Side-chain swaps in a nanobody against dihydrodipicolinate reductase

The target is dihydrodipicolinate reductase from Rhodobacterales: MMWRSFLIGLLFLATPLQAQSVKLQAHEIEVLLTGNTAVGAWDGAAYRQYFEADGTTIYAQEGARSALGQWRVDAGKDEYQSLWTGDAVWEGWYVMEWDGDFFWVSKTTPPTPFEIVEGQSLVAE

The starting nanobody, numbered sequentially rather than by an antibody scheme: QVQLVESGGGMVQPGGSLRLSCAASGHTIILSAMSWVRRAPGKGPEWVSDISPILALTYYADSVKGRFTISRDNAKNTLYLQMNSLKPEDTALYYCVKKGGTFVDPFDSWGQGTQVTVSS

Backbone model:
């Protein structure tokens, strides 16, 4: 009994800080996204998404028409949410930080990495 | 353009302390991982410490744990390394590094470094 507790305690003490929340809180998501552009890939296609302070968002993907929508942060859930033009339901995402990278996290998709460019930068250079 | 300017190095006796600063421009330091890396004479680069972007999680090489503390002042866009209980083996040129990414800029950005010399 005591040896198992000591062994478990030692192993968990070695990792507790990293095992704690790497999920961004609502105000951290706002700092990260507001006035900035997320850059990543979705289903192998590069994309850029701009987050305007007024709650407007623009999604650009090479080879497709841009999508326009609204975005917000739900402080009660610590959740980024978007509503695309033509849709009726807000979709929610957690934002995770791990190993210096950012990730979109949802119930139906694998963690999807992205990076931030300051300002509006909807066209790759 | 990203510019990183280190300062605060110098000569100090064993057991002494120094605080290094890295003033960043052209990049907001909370949006990427930032690192301290050192190069001792005749050796390759050695990672010292990281701070994660928004969450500011801190990581240290075993050789400096408990003696060094990475931190930042977001309002000044400045990264710090507090170095305590310095040893002769800490003698090196210390660099501030902005980590490159996958989707935007794949290259790390380096300052020119600040010299730390620990000797009797």
């Amino acid at each position: 009994m005591m040896w198992r507790s000591f062994l478990i305690g030692l192993l968990f003490l070695a990792t507790p800080l990293q095992a704690q929340s790497v999920k961004l809180q609502a105000h951290e998501i706002e700092v990260l996204l507001t006035g900035n552009t997320a850059v990543g890939a979705w289903d192998g296609a590069a994309y850029r998404q701009y987050f305007e302070a007024d709650g407007t968002t623009i999604y650009a993907q090479e080879g497709a028409r841009s999508a326009l929508g609204q975005w917000r942060v739900d402080a009660g859930k610590d959740e980024y949410q978007s509503l695309w033009t033509g849709d009726a339901v807000w979709e929610g995402w957690y934002v995770m930080e791990w190993d210096g990278d950012f990730f979109w996290v949802s119930k139906t998709t694998p963690p999807t990495p992205f990076e931030i460019v300051e300002g509006q930068s909807l066209v790759a250079e | 353009q990203v510019q990183l300017v280190e300062s605060g190095g110098g000569m100090v006796q064993p057991g002494g302390s120094l605080r290094l600063s890295c003033a960043a421009s052209g990049h907001t330091i909370i949006l990427s991982a930032m690192s301290w890396v050192r190069r001792a004479p005749g050796k390759g680069p050695e990672w010292v410490s990281d701070i994660s972007p928004i969450l500011a999680l801190t990581y240290y090489a075993d050789s400096v744990k408990g003696r060094f503390t990475i931190s930042r002042d977001n309002a000044k866009n400045t990264l710090y390394l507090q170095m305590n209980s310095l040893k002769p083996e800490d003698t090196a040129l210390y660099y501030c590094v902005k980590k490159g990414g996958t989707f935007v800029d794949p290259f790390d950005s380096w300052g020119q470094g600040t010299q730390v010399t620990v000797s009797s």

All structures and binding effects here are inferred by computation, not observed in experiments.

Is swapping the binder's L to P at position 55 and F to L at position 103 harmful or helpful? L55, in CDR2, touches target V22, L24 and E97, while F103, in CDR3, lies against target V39, G40 and P113 through E115. Very harmful to predicted binding, apparently, so the starting design remains the template, meaning the best design so far. No reliable pose emerges. Proline may disrupt L55's backbone hydrogen bond to target E97, but either swap could be responsible.

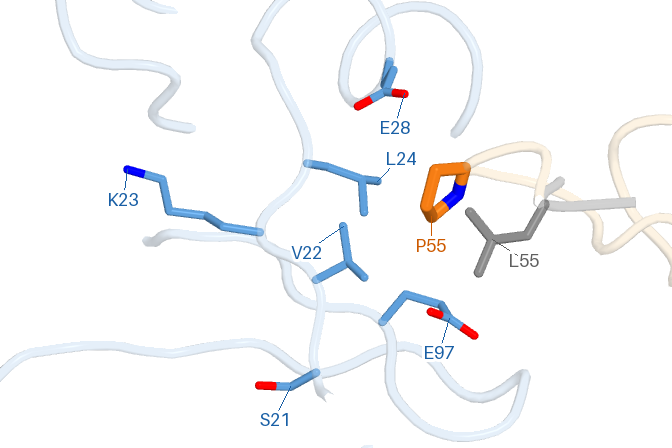
L to P at binder position 55 near target V22, L24 and E97, with the old side chain gray, the new one orange and target residues blue. These views use one predicted model apiece and draw its polar contacts as dashes; the text goes by what most predictions agree on, which may be fewer bonds.

What is the effect of L to F at position 55 with F to R at position 103, replacing the same largely nonpolar contacts? Unfavourable: modelled binding suffers greatly. The variant cannot be placed with confidence. Phenylalanine may crowd leucine's site, and arginine probably suits the other hydrophobic patch poorly.

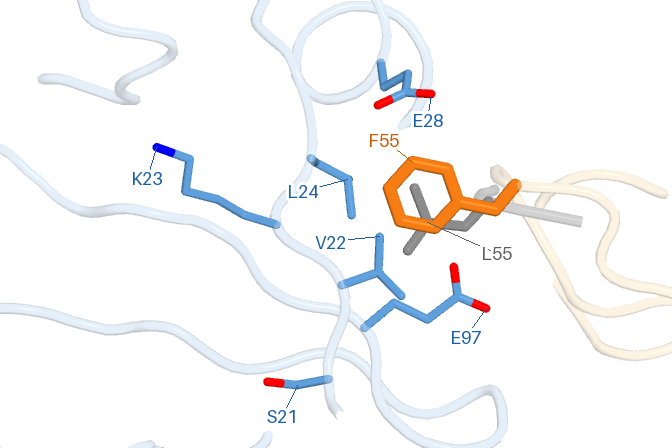
L to F at binder position 55, near target V22, L24 and E97.

Is binding lost with A to H at position 56 and T to N at position 102? A56 has no lasting target contact, and T102 makes a backbone hydrogen bond to target E115. No, predicted binding is preserved, and the template stays. H56 remains unengaged, while N102 keeps the backbone bond and adds a hydrogen bond to target D101, without evident benefit.

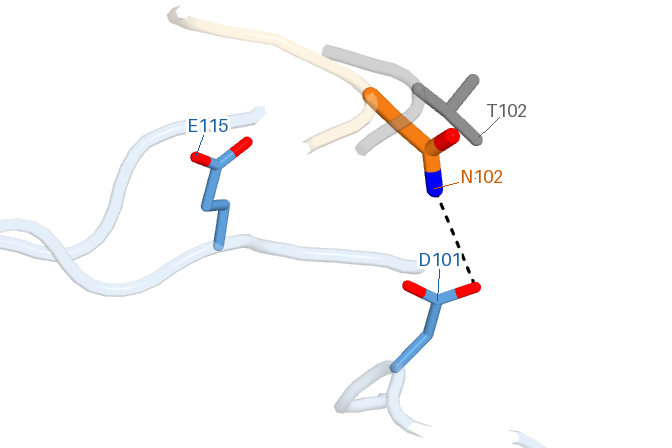
T to N at binder position 102, with target D101 and E115.

How does P to K at position 53 with V to W at position 104 rate? P53 rests against target E97, G100 and F102; V104 touches target V39 and V117 and has a backbone bond to E115. Severely harmful to binding, the prediction suggests. No dependable pose is found. Both replacements are larger, so crowding is plausible at either site.

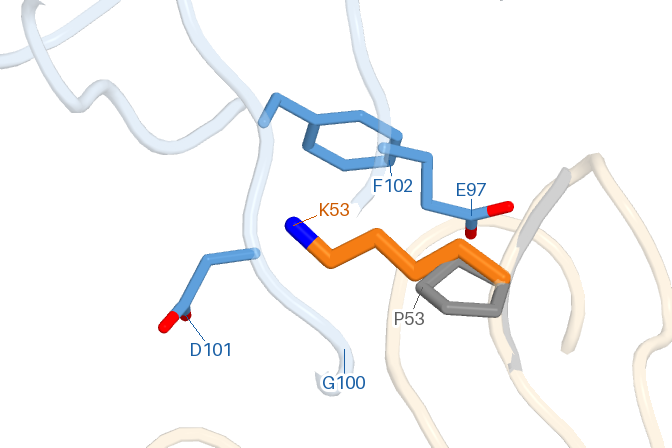
P to K at binder position 53, near target E97, G100, D101 and F102.

Does a variant with P to Y at position 53 and T to N at position 102 beat the template? These alter the proline beside target F102 and the threonine bonded to target E115. No, it is predicted to bind far worse. Its placement is uncertain, but binder N102 is tolerated in the earlier pairing, so suspicion falls on the bulky tyrosine.

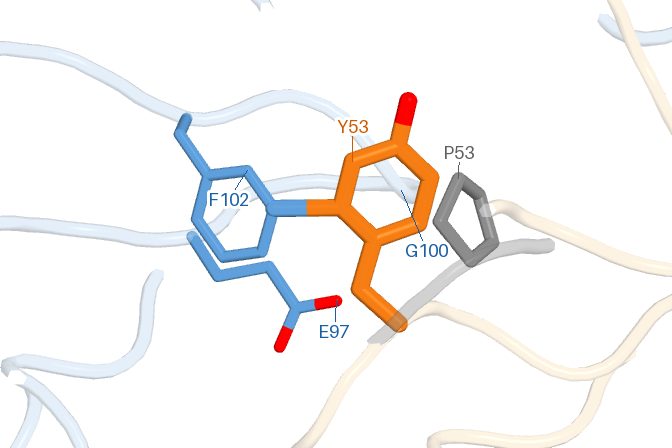
P to Y at binder position 53, near target E97, G100 and F102.

Is P to K at position 53 harmful or helpful alone, replacing only the ring against target E97, G100 and F102? Harmful, apparently: computed binding falls sharply. No convincing complex forms. Lysine is enough to do the damage, perhaps because its long chain cannot fit.

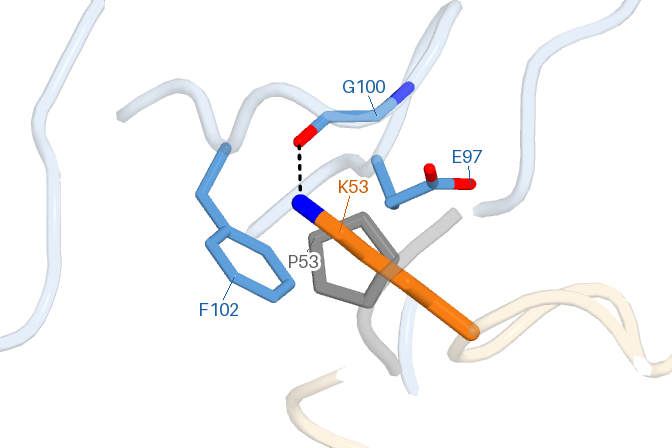
P to K at binder position 53, beside target E97, G100 and F102.

What is the effect of P to R at position 53, at that same contact with target E97, G100 and F102? Strongly unfavourable: predicted binding suffers. Again the pose is unresolved. A positive charge might seem suited to the glutamate, but limited room probably matters more.

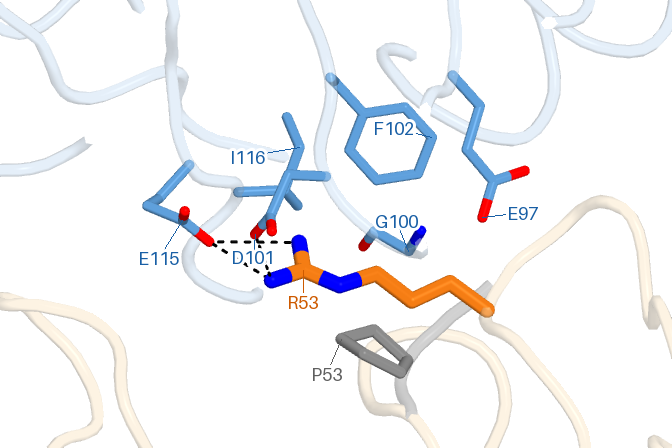
P to R at binder position 53, near target E97, F102, E115 and I116.

Is binding lost with G to T at position 101, where the binder's glycine only grazes target E115? No, modelled binding holds about level, and the template is unchanged. Threonine touches and hydrogen bonds to E115. As the pose shifts, binder T28 gains a backbone bond to target E118 and binder Y59 leaves target Q18, so gains and losses may cancel.

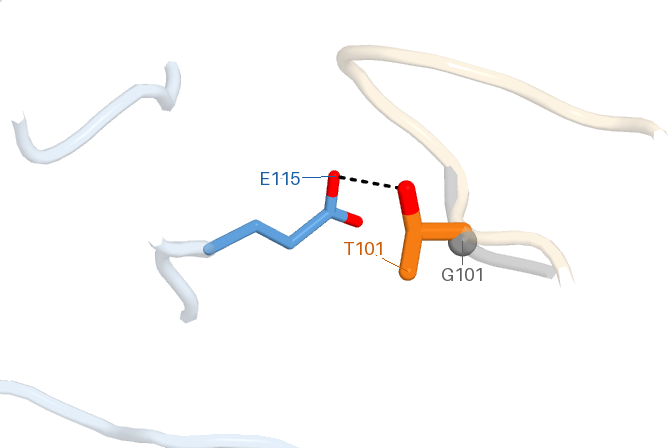
G to T at binder position 101, with target E115.

How does T to R at position 28 with P to S at position 53 rate? T28, in CDR1, hydrogen bonds to target E118, and P53 meets target E97, G100 and F102. Harmful, most likely: predicted binding is weaker. R28 forms a salt bridge with target E118, while S53 hydrogen bonds to target E97 and still touches F102. The shifted pose gives up serine's predecessor's contact with target G100 and binder Y59's with target Q18. The new polar bonds may not repay the lost packing.

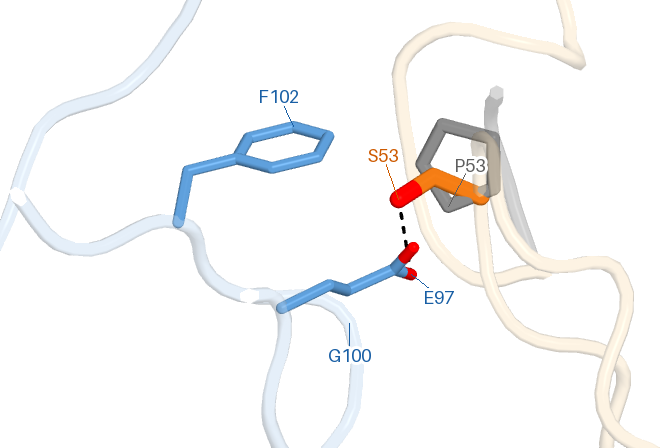
P to S at binder position 53, near target E97, G100 and F102.

Does T to V at position 102, where threonine has a backbone bond to target E115, make a better binder than the template? Yes, it is predicted to bind better, and it becomes the template. The pose shifts but the same bond remains, so the contacts do not explain the gain. Valine keeps threonine's branched shape, with a methyl replacing the hydroxyl.

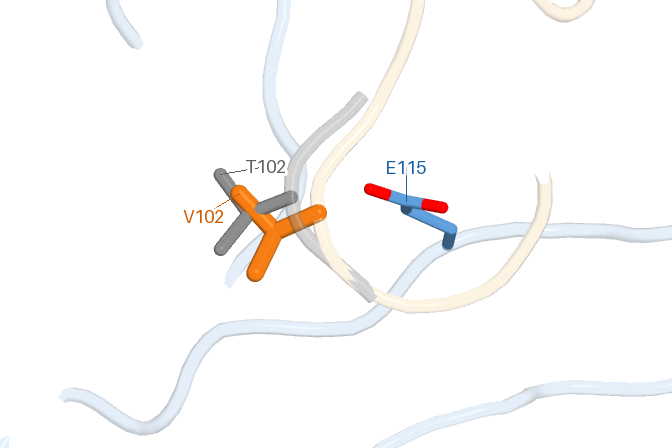
T to V at binder position 102, with target E115.

Is D to S at position 50 with L to D at position 55 harmful or helpful? D50 touches target L17, and L55 sits against target V22, L24 and E97. Very harmful, apparently, to expected binding. No trustworthy pose results. Aspartate would put negative charge beside nonpolar residues and a glutamate, a likely mismatch, though the serine may contribute.

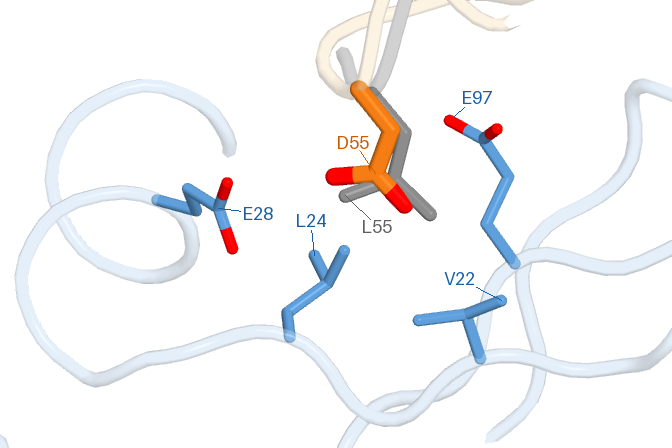
L to D at binder position 55, near target V22, L24, E28 and E97.

What is the effect of S to Y at position 32 with P to A at position 53? S32 has no stable target partner, whereas P53 contacts target E97, G100 and F102. Favourable: computed binding improves, and both swaps enter the template. Y32 hydrogen bonds to the backbone of target I116 and leans on E118. A53 retains target F102 and gains a backbone bond to E97, while binder L31 leaves target I116 in a shifted pose. Tyrosine's reach and alanine's backbone NH, which proline lacks, could each help.

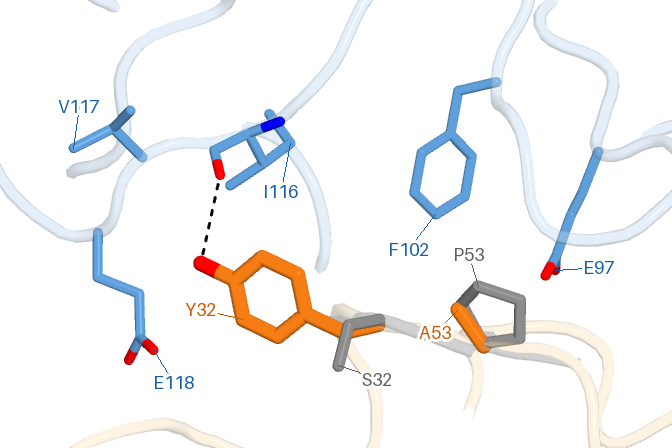
S to Y at binder position 32 and P to A at 53, with target E97, F102, I116 and E118.

Is binding lost with F to P at position 103, where the ring covers target V39, G40 and P113 through E115? Yes, predicted binding declines steeply. Proline only brushes target V39 and E115, and the backbone bond to E115 disappears. Losing both the aromatic surface and the backbone NH probably explains the drop.

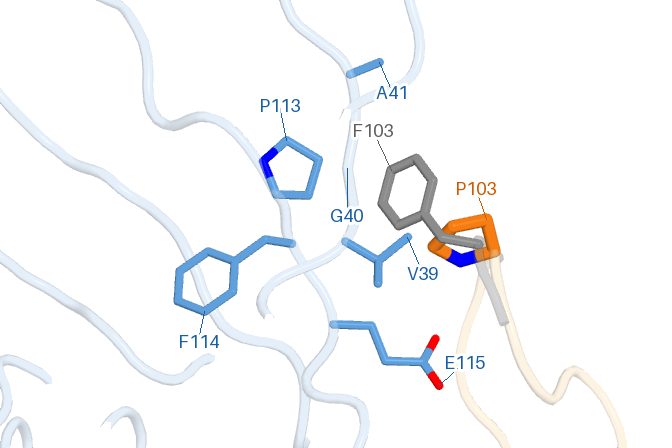
F to P at binder position 103, near target V39, G40 and P113 through E115.

How does T to R at position 28 with S to T at position 52 rate? T28 has backbone and side-chain hydrogen bonds to target E118, and S52 hydrogen bonds to target E97. Beneficial, most likely: modelled binding strengthens, and the template takes both swaps. R28 keeps the backbone bond and lies along target E118, while T52 trades its hydrogen bond for contact with target D99 and G100. Added packing may be the reason, though neither swap is tested alone.

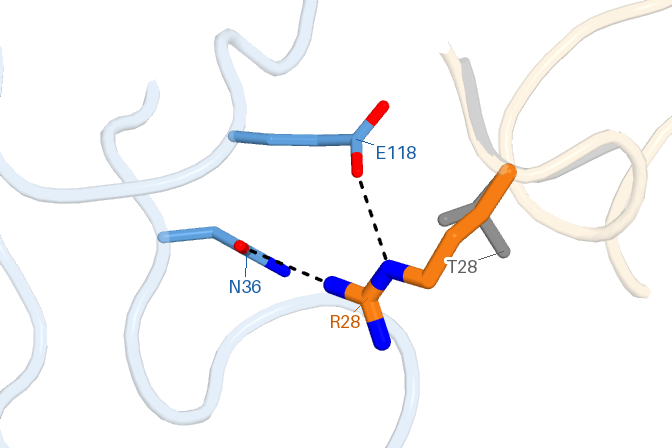
T to R at binder position 28, with target N36 and E118.

Does a variant with T to S at position 52 and F to I at position 103 beat the template? T52 meets target D99 and G100, and F103 spans the patch around target V39 and F114. No, it is expected to bind worse. S52 hardly reaches target E97, and I103 keeps its backbone bond but loses target G40 and P113. Binder K99 gains a salt bridge to target D99, while binder W47 leaves target M1. Reduced packing seems to outweigh the new charge pair.

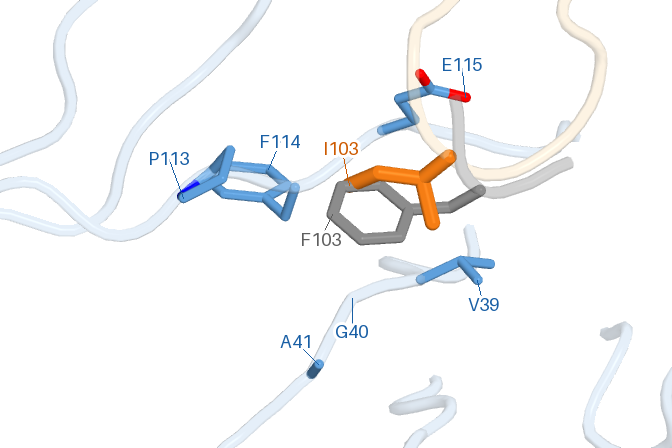
F to I at binder position 103, near target V39, G40 and P113 through E115.

Is R to H at position 28 with A to V at position 53 harmful or helpful? R28 engages target E118, while A53 touches target F102 and bonds to E97. Harmful, apparently, with a large predicted loss. No pose is credible. Valine's branching may overfill position 53, in keeping with the other bulky residues tried there, but histidine could share the blame.

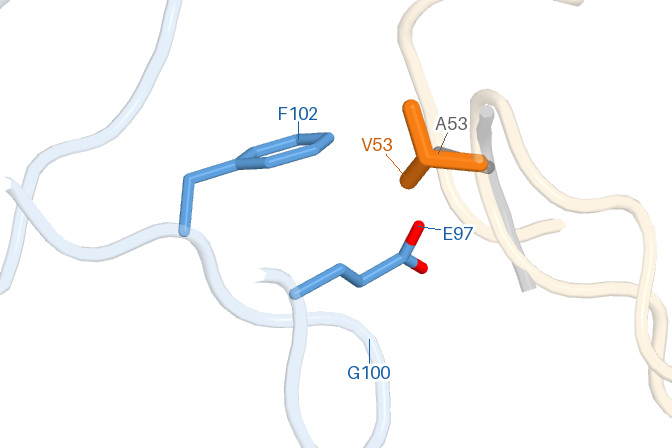
A to V at binder position 53, near target E97, G100 and F102.

The best design overall carries R28, Y32, T52, A53 and V102. It has a confidently modelled interface and is predicted to bind far better than the start.

Its sequence is: QVQLVESGGGMVQPGGSLRLSCAASGHRIILYAMSWVRRAPGKGPEWVSDITAILALTYYADSVKGRFTISRDNAKNTLYLQMNSLKPEDTALYYCVKKGGVFVDPFDSWGQGTQVTVSS

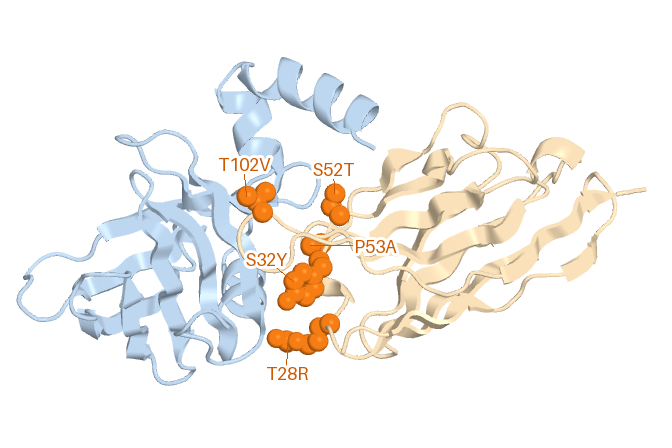
The final complex, with the target pale blue, the binder pale orange and side chains that differ from the start as orange spheres.

The predictions favour a binder that grips two target strands through backbone hydrogen bonds, with nonpolar packing around them. In CDR2, positions 53 to 55 bond to target E97, with a small alanine at 53 and hydrophobic I54 and L55 beside it. In CDR3, positions 102 to 104 bond to target E115, with an aromatic F103 between two valines. In CDR1, the longer side chains of R28 and Y32 lie against target E118, although their benefit, like that of binder T52 and A53, appears only in paired swaps.

The predictions argue against bulky residues at binder position 53 and against giving up the ring at 103. Less directly, they disfavour proline, phenylalanine or aspartate at 55 and tryptophan at 104. Although this target surface is acidic, close fit and intact backbone bonds appear to count for more than an added salt bridge.